Editing a nanobody against a DUF2185 protein

The target is a DUF2185 domain-containing protein from an Actinomycetes bacterium, possibly just one domain of it.

Target sequence: MSFNDPEHTMAFTTRRVTEQNYPVLVVSHDAEDGAWQFLCGTTNDPKEGVTEALGSMLERHPEIEELADLPLGWIAWREDETSAWIREPRPG

Starting nanobody, numbered sequentially along the chain: QVQLQESGGGLVQPGGSLRLSCAASGTIDDSTLLGWYRQAPGKERELVASINGTDRLRYAESVEGRFTISRDNVKNTLYLQMNSLKPEDTAMYYCRDIMYGSWGQGTQVTVSS

Backbone model:
Amino acid sequence: MSFNDPEHTMAFTTRRVTEQNYPVLVVSHDAEDGAWQFLCGTTNDPKEGVTEALGSMLERHPEIEELADLPLGWIAWREDETSAWIREPRPG
Amino acid sequence: QVQLQESGGGLVQPGGSLRLSCAASGTIDDSTLLGWYRQAPGKERELVASINGTDRLRYAESVEGRFTISRDNVKNTLYLQMNSLKPEDTAMYYCRDIMYGSWGQGTQVTVSS
Repeated sequence: MSFNDPEHTMAFTTRRVTEQNYPVLVVSHDAEDGAWQFLCGTTNDPKEGVTEALGSMLERHPEIEELADLPLGWIAWREDETSAWIREPRPG
Repeated sequence: QVQLQESGGGLVQPGGSLRLSCAASGTIDDSTLLGWYRQAPGKERELVASINGTDRLRYAESVEGRFTISRDNVKNTLYLQMNSLKPEDTAMYYCRDIMYGSWGQGTQVTVSS
């Protein structure tokens, strides 16, 4: 695993990603606590939010391994699962 | 939940200009990742421009130098200024909260002589 975080580290995601196999289209590496978010880009409903182990996320969505080097305070996003990632700092 | 509504589309001659607006029901500010997309008939939807903060602007190669994305904090509105319009710019234009994927109904831009 290319991530520096242990496999059991909990990341934020959505039920759509974990239960409905929606692709991960937005990834955030949050500066304030080092947390990872792996989002589908299709919902902002808090009831859709869940946590999932980083190792499980990598098993289900191995394409996110490309983003293991995304710096703290950065976001990566893409149009669809065949598109290249766009990486940029989050403002703030 | 942020709701987005596009306006400002219309019929314009080649070389003309239009300004699209995207009104938001929730706060759109420097921490919000926003974009304009377009979809021409028979084509896939494509990103036209995005804004992340006040100075991280991205443009599709096909519109760079002609389109300008901007945001007005007082009006809670995202804009797309489109200059030097070409027939190839004919499409339905949508604004989007990229992180969460909300879409409006779109506004039609038609560039025809």

All structures and binding outcomes here are predictions, with no experimental measurements behind them.

1. Q: Does S to V at position 102, in CDR3, reduce the binder's predicted affinity? A: No, predicted affinity increases. Serine has no stable contact, whereas valine rests against target N44, probably burying more surface, although binder M99 loses target I75. This mutant becomes the template, the best design so far and the basis for further edits.

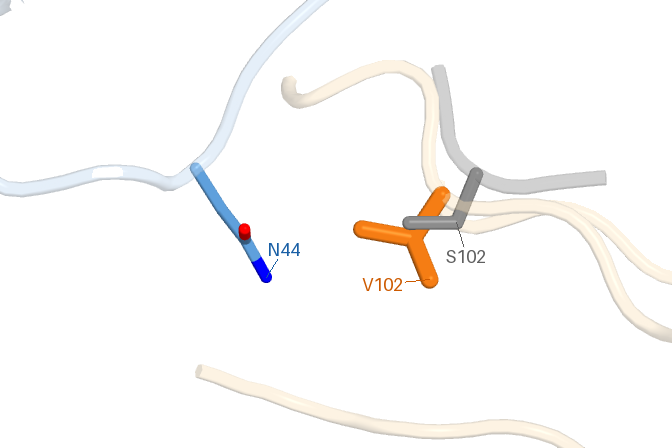
S to V at 102 near target N44, with the old side chain gray, the new one orange and target residues blue. These views use one predicted model apiece and draw its polar contacts as dashes; only those that persist from model to model count as bonds in the text.

2. Q: True or false: N to L at position 52, in CDR2, weakens predicted binding. A: False, it becomes much stronger. Asparagine hydrogen-bonds to target E88 and the P89 backbone. Leucine trades those bonds for packing against E88, R90 and P91, whose carbon-rich parts plausibly suit a nonpolar partner. Binder S31 also gains target R90, and binder Y100 gains target L39. This is the new template.

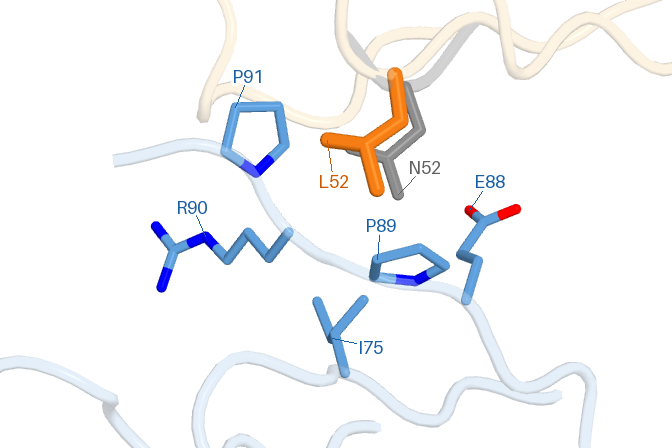
N to L at 52, with target I75 and E88 to P91.

3. Q: Is predicted binding better after S to N at position 31, in CDR1, plus G to N at position 101, in CDR3? A: No, it is far worse, with no reliable docking. In the template, S31 touches target R90 and bonds to it through its backbone, while G101 bonds backbone to backbone with target G41. Either site may lack room for asparagine.

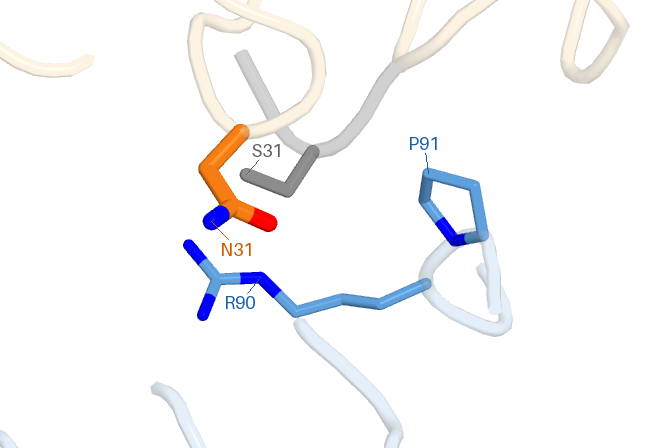
S to N at 31, with target R90 and P91.

4. Q: Does S to L at position 31, with Y to I at position 100 in CDR3, reduce predicted affinity? A: Yes, sharply, and no convincing complex emerges. Besides altering the serine beside target R90, this removes a tyrosine that lies against target L39 and N44 and shares a backbone hydrogen bond with T43. Neither edit can be blamed separately.

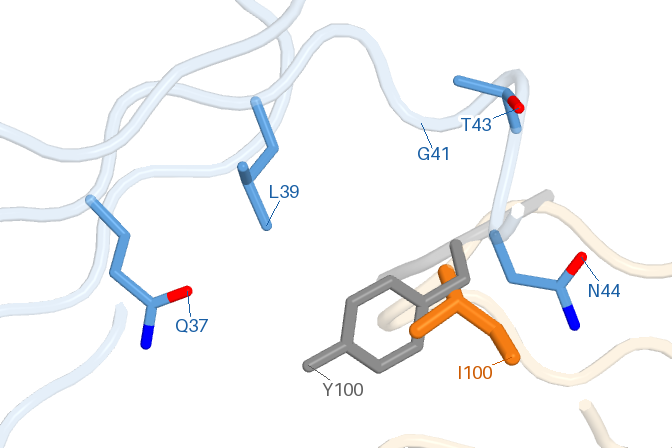
Y to I at 100, with target Q37, L39, G41, T43 and N44.

5. Q: True or false: Y to T at position 100 alone makes a weaker predicted binder. A: True, much weaker, and its placement is uncertain. Threonine is probably too short to span target L39 and N44 as the ring does.

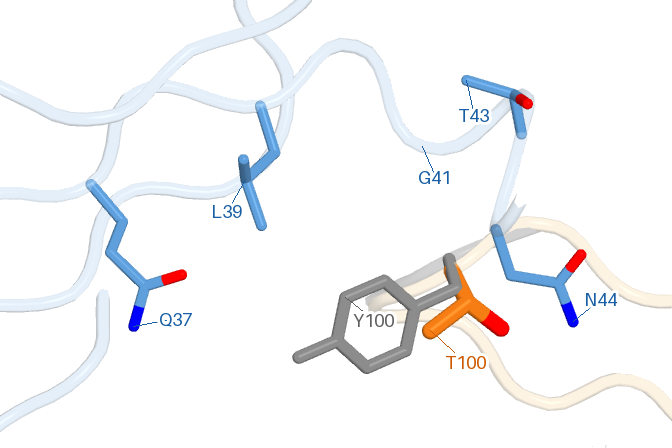
Y to T at 100, with target L39, T43 and N44.

6. Q: Is modelled binding better after L to Q at position 52? A: No, it is much worse, without a dependable binding arrangement. Glutamine is similar in size, but its polar amide seems a poor substitute for leucine against target E88, R90 and P91.

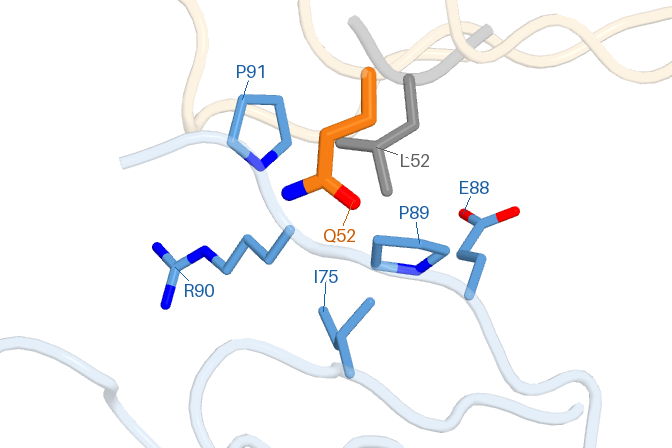
L to Q at 52, with target I75 and E88 to P91.

7. Q: Does L to S at position 52 lower predicted affinity? A: Yes, greatly. Serine only grazes target E88 and P89, apparently too small to fill leucine's place. The contacts of binder S31 with target R90 and binder Y100 with target L39 also lapse.

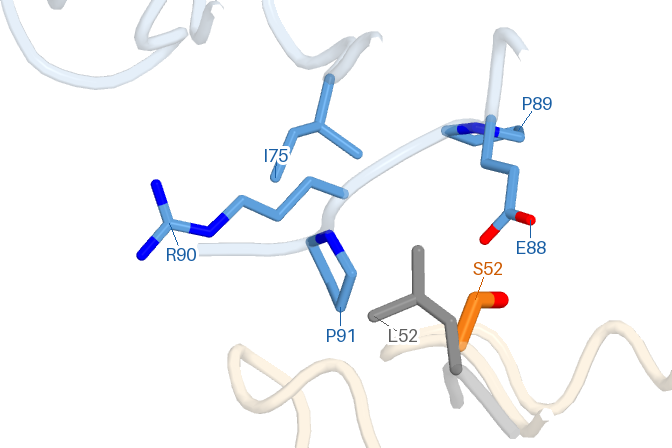
L to S at 52, with target E88, P89, R90 and P91.

8. Q: True or false: G to P at position 101 weakens predicted binding. A: True, severely, leaving no credible complex. Proline has no backbone NH and restricts the loop's shape, either of which could disrupt the hydrogen bond glycine makes with target G41.

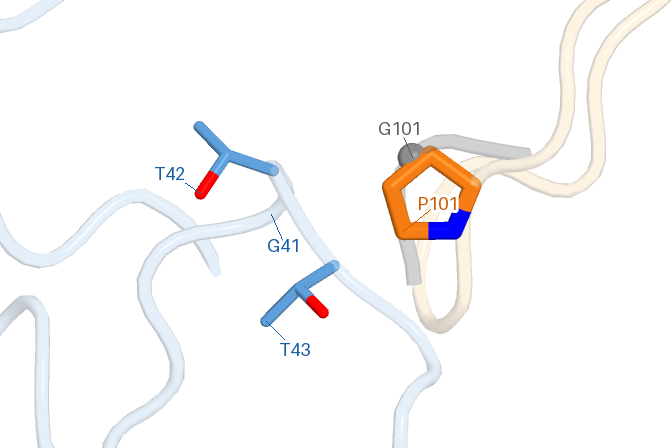
G to P at 101, with target G41, T42 and T43.

9. Q: Is predicted binding better after L to F at position 52? A: No, it is far worse. Phenylalanine keeps target E88, R90 and P91 and adds I75, but binder S31 loses target R90 and binder S50 loses target W77. The bulky ring appears to gain contact at its neighbours' expense.

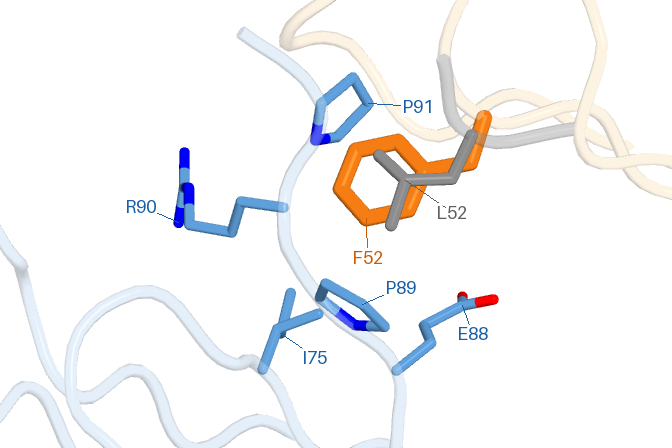
L to F at 52, with target I75 and E88 to P91.

10. Q: Does R to N at position 96, in CDR3, reduce computed affinity? A: Yes, it decreases. Arginine forms a salt bridge with target E79 and a hydrogen bond to the G41 backbone; short, neutral asparagine holds neither. Binder Y37 also loses target E79, and binder Y100 loses target L39. New contacts from binder Q1 to target N44 and the binder L47 backbone to E79 apparently fail to compensate.

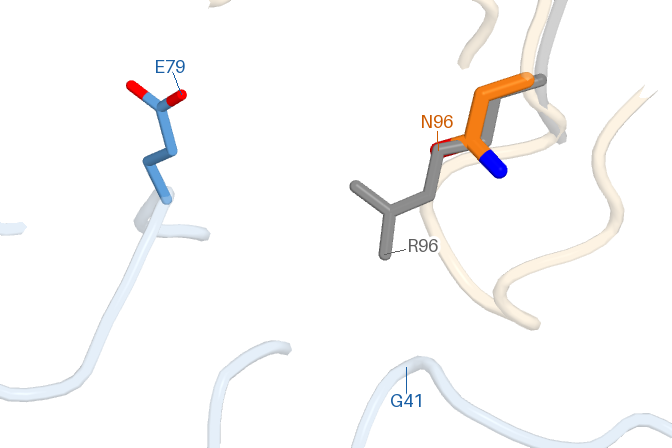
R to N at 96, with target G41 and E79.

11. Q: True or false: L to D at position 33, in CDR1, makes a weaker predicted binder. A: True, far weaker. Leucine lies against target W77, whereas charged aspartate, an unlikely partner for that ring, finds no lasting contact. The binder shifts, and its D30 and S31 lose target P91 and R90, respectively.

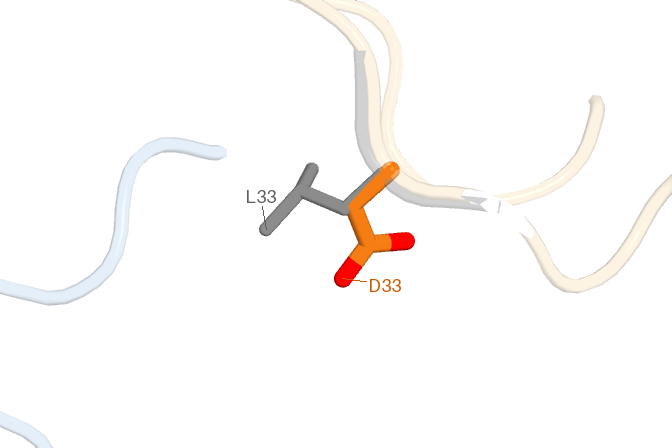
L to D at 33, with no target residue near enough to draw.

12. Q: Is predicted binding better after D to F at position 30, in CDR1? A: No, it is much worse, and the docking becomes unreliable. Aspartate touches target P91. Aromatic rings often pair well with proline, so that contact does not explain the result.

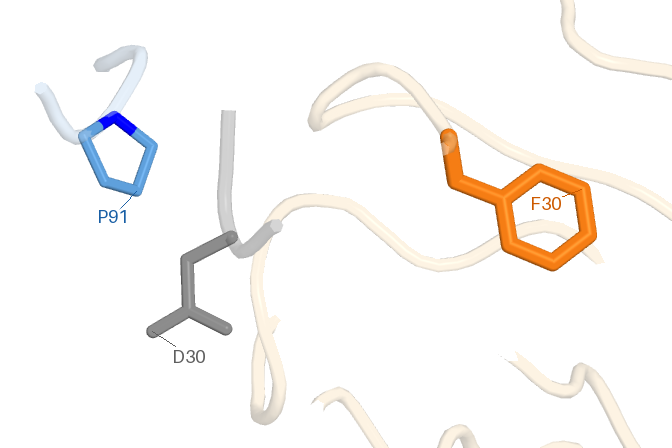
D to F at 30, with target P91.

13. Q: Does L to I at position 33 reduce predicted affinity? A: Yes, it falls. Isoleucine keeps target W77 and adds I75, and binder S31 gains a hydrogen bond to target R90. However, binder D30, L52 and Y100 lose target P91, R90 and L39, respectively. Moving the side chain's branch may disturb the surrounding fit.

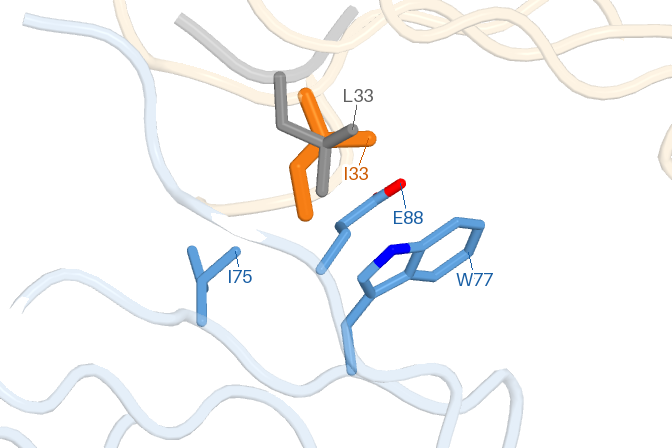
L to I at 33, with target I75, W77 and E88.

14. Q: True or false: G to F at position 53, in CDR2, weakens modelled binding. A: True, drastically, with no trustworthy placement. Glycine just brushes target P91, and a large ring may crowd that spot or strain the loop.

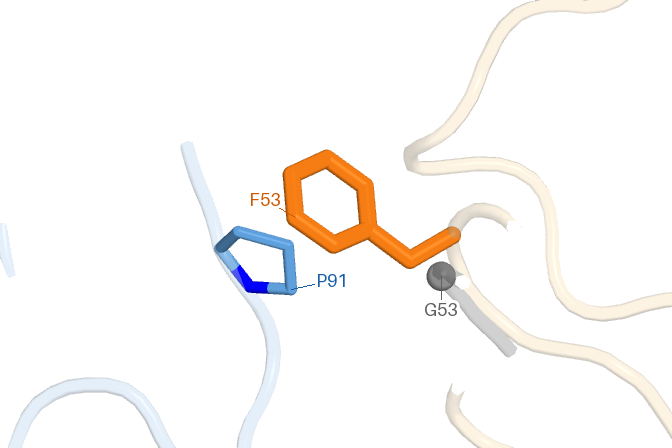
G to F at 53, with target P91.

15. Q: Is predicted binding better after M to E at position 99 plus Y to W at position 100, both in CDR3? A: Better, yes. Like methionine, glutamate touches target V26 and I75, but it turns the R90 contact into a salt bridge. Tryptophan keeps target L39 and N44 and reaches F12, although the backbone bonds from binder 100 and 101 to target T43 and G41 disappear. Charge pairing, the broader ring or both could account for the gain. Both edits enter the template.

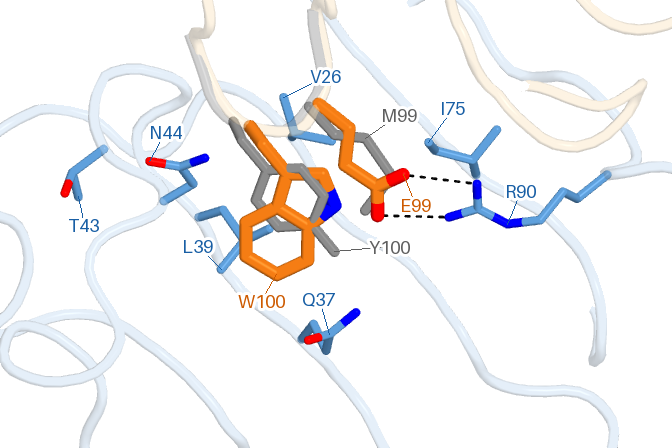
M to E at 99 and Y to W at 100, with target V26, L39, N44, I75 and R90.

16. Q: Does L to I at position 52 reduce predicted affinity? A: No, it increases. In the current template leucine touches target E88 and P91, whereas isoleucine touches E88 and R90. Size and nonpolar character are unchanged, suggesting a better match of shape. This mutant becomes the template.

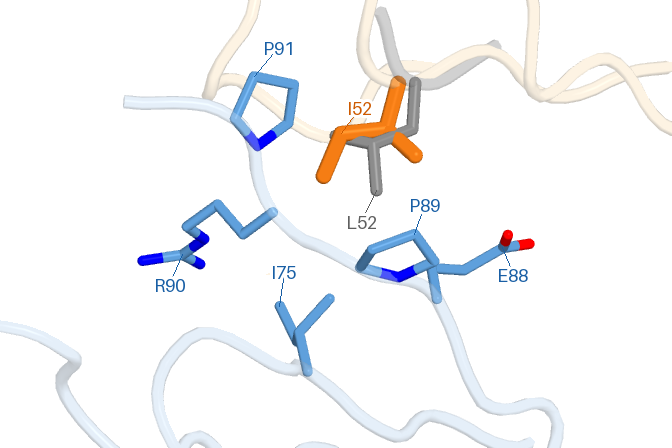
L to I at 52, with target I75 and E88 to P91.

17. Q: True or false: I to Y at position 52, with I to V at position 98 in CDR3, weakens predicted binding. A: True, greatly. Valine still touches target W77, while tyrosine keeps E88 and swaps R90 for I75 and P91. Binder L47 and R56 gain hydrogen bonds, but binder D30 and S31 lose target P91 and R90, and binder Y37 loses its bond to target E79. This resembles the result with phenylalanine at 52, though valine may contribute.

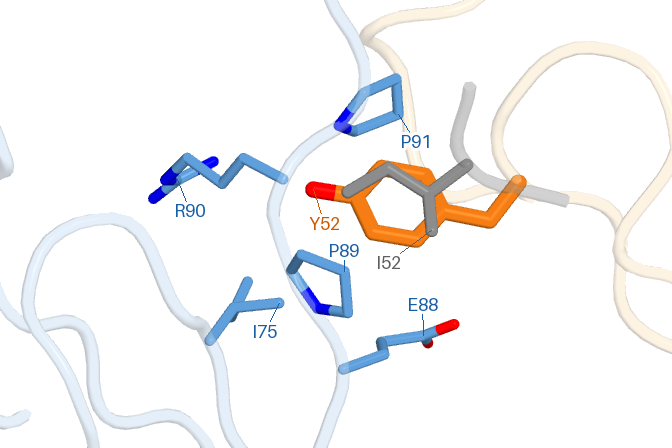
I to Y at 52, with target I75 and E88 to P91.

18. Q: Is computed binding better after I to R at position 98? A: No, it is far worse, and no convincing complex forms. Isoleucine sits against target W77, where a long, charged side chain is probably hard to accommodate.

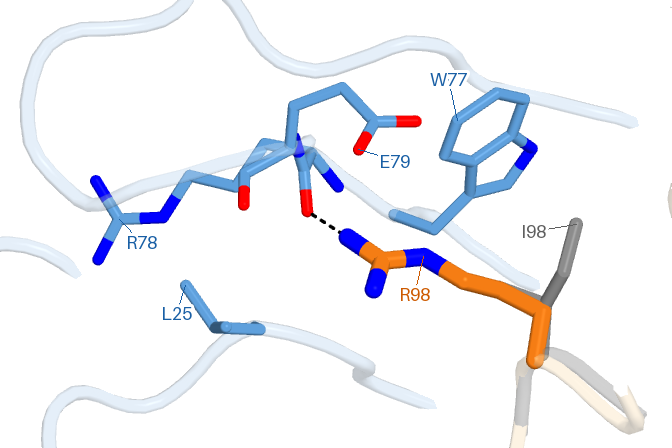
I to R at 98, with target L25, W77, R78 and E79.

19. Q: Does I to V at position 52, with V to S at position 102, reduce predicted affinity? A: Yes, substantially. Valine at 52 retains target E88 and R90, but serine loses N44, and binder E99 loses a hydrogen bond to target Q37. The first mutant suggests that restoring serine is costly, though the smaller residue at 52 may also matter.

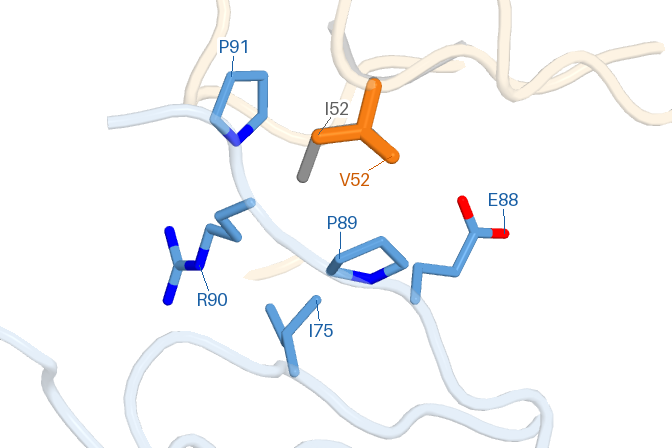
I to V at 52, with target I75 and E88 to P91.

The best design overall is mutant 16, carrying I52, E99, W100 and V102. Its interface is modelled with confidence, and it is predicted to bind far better than the starting nanobody.

Final sequence: QVQLQESGGGLVQPGGSLRLSCAASGTIDDSTLLGWYRQAPGKERELVASIIGTDRLRYAESVEGRFTISRDNVKNTLYLQMNSLKPEDTAMYYCRDIEWGVWGQGTQVTVSS

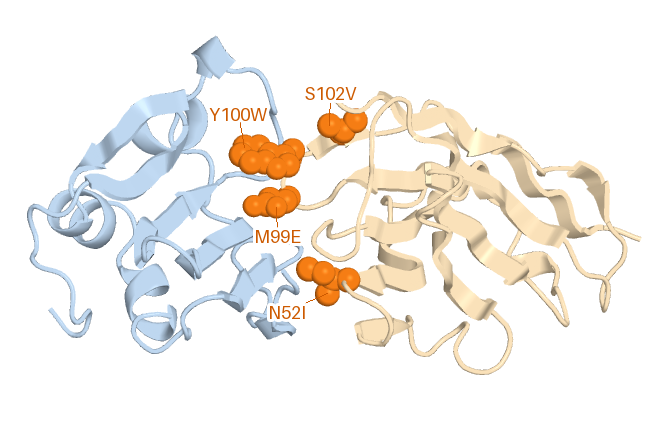
The final complex, with the target pale blue, the binder pale orange and side chains that differ from the start as orange spheres.

What does this target want from a binder? The predictions favor nonpolar side chains around target W77, supplied by binder L33 and I98 alongside L47 and S50. Against target E88 and R90, they favor a medium-sized aliphatic residue at binder 52, with isoleucine the best tried.

In CDR3, they favor R96 reaching target G41, an aromatic ring at 100 over target L39 and N44, and valine at 102 beside N44. E99, which pairs with target R90 and Q37, is favored together with W100, but neither was tried alone. Binder Y37 bonds to target E79, and binder R56 and R58 form salt bridges with target E88, though these positions were never varied.

The predictions argue against charge at binder 33 or 98, polar or aromatic residues at 52, a small side chain at 100, phenylalanine at 30 or 53, and proline at 101. They also warn against edits that add a contact while costing neighbouring residues theirs.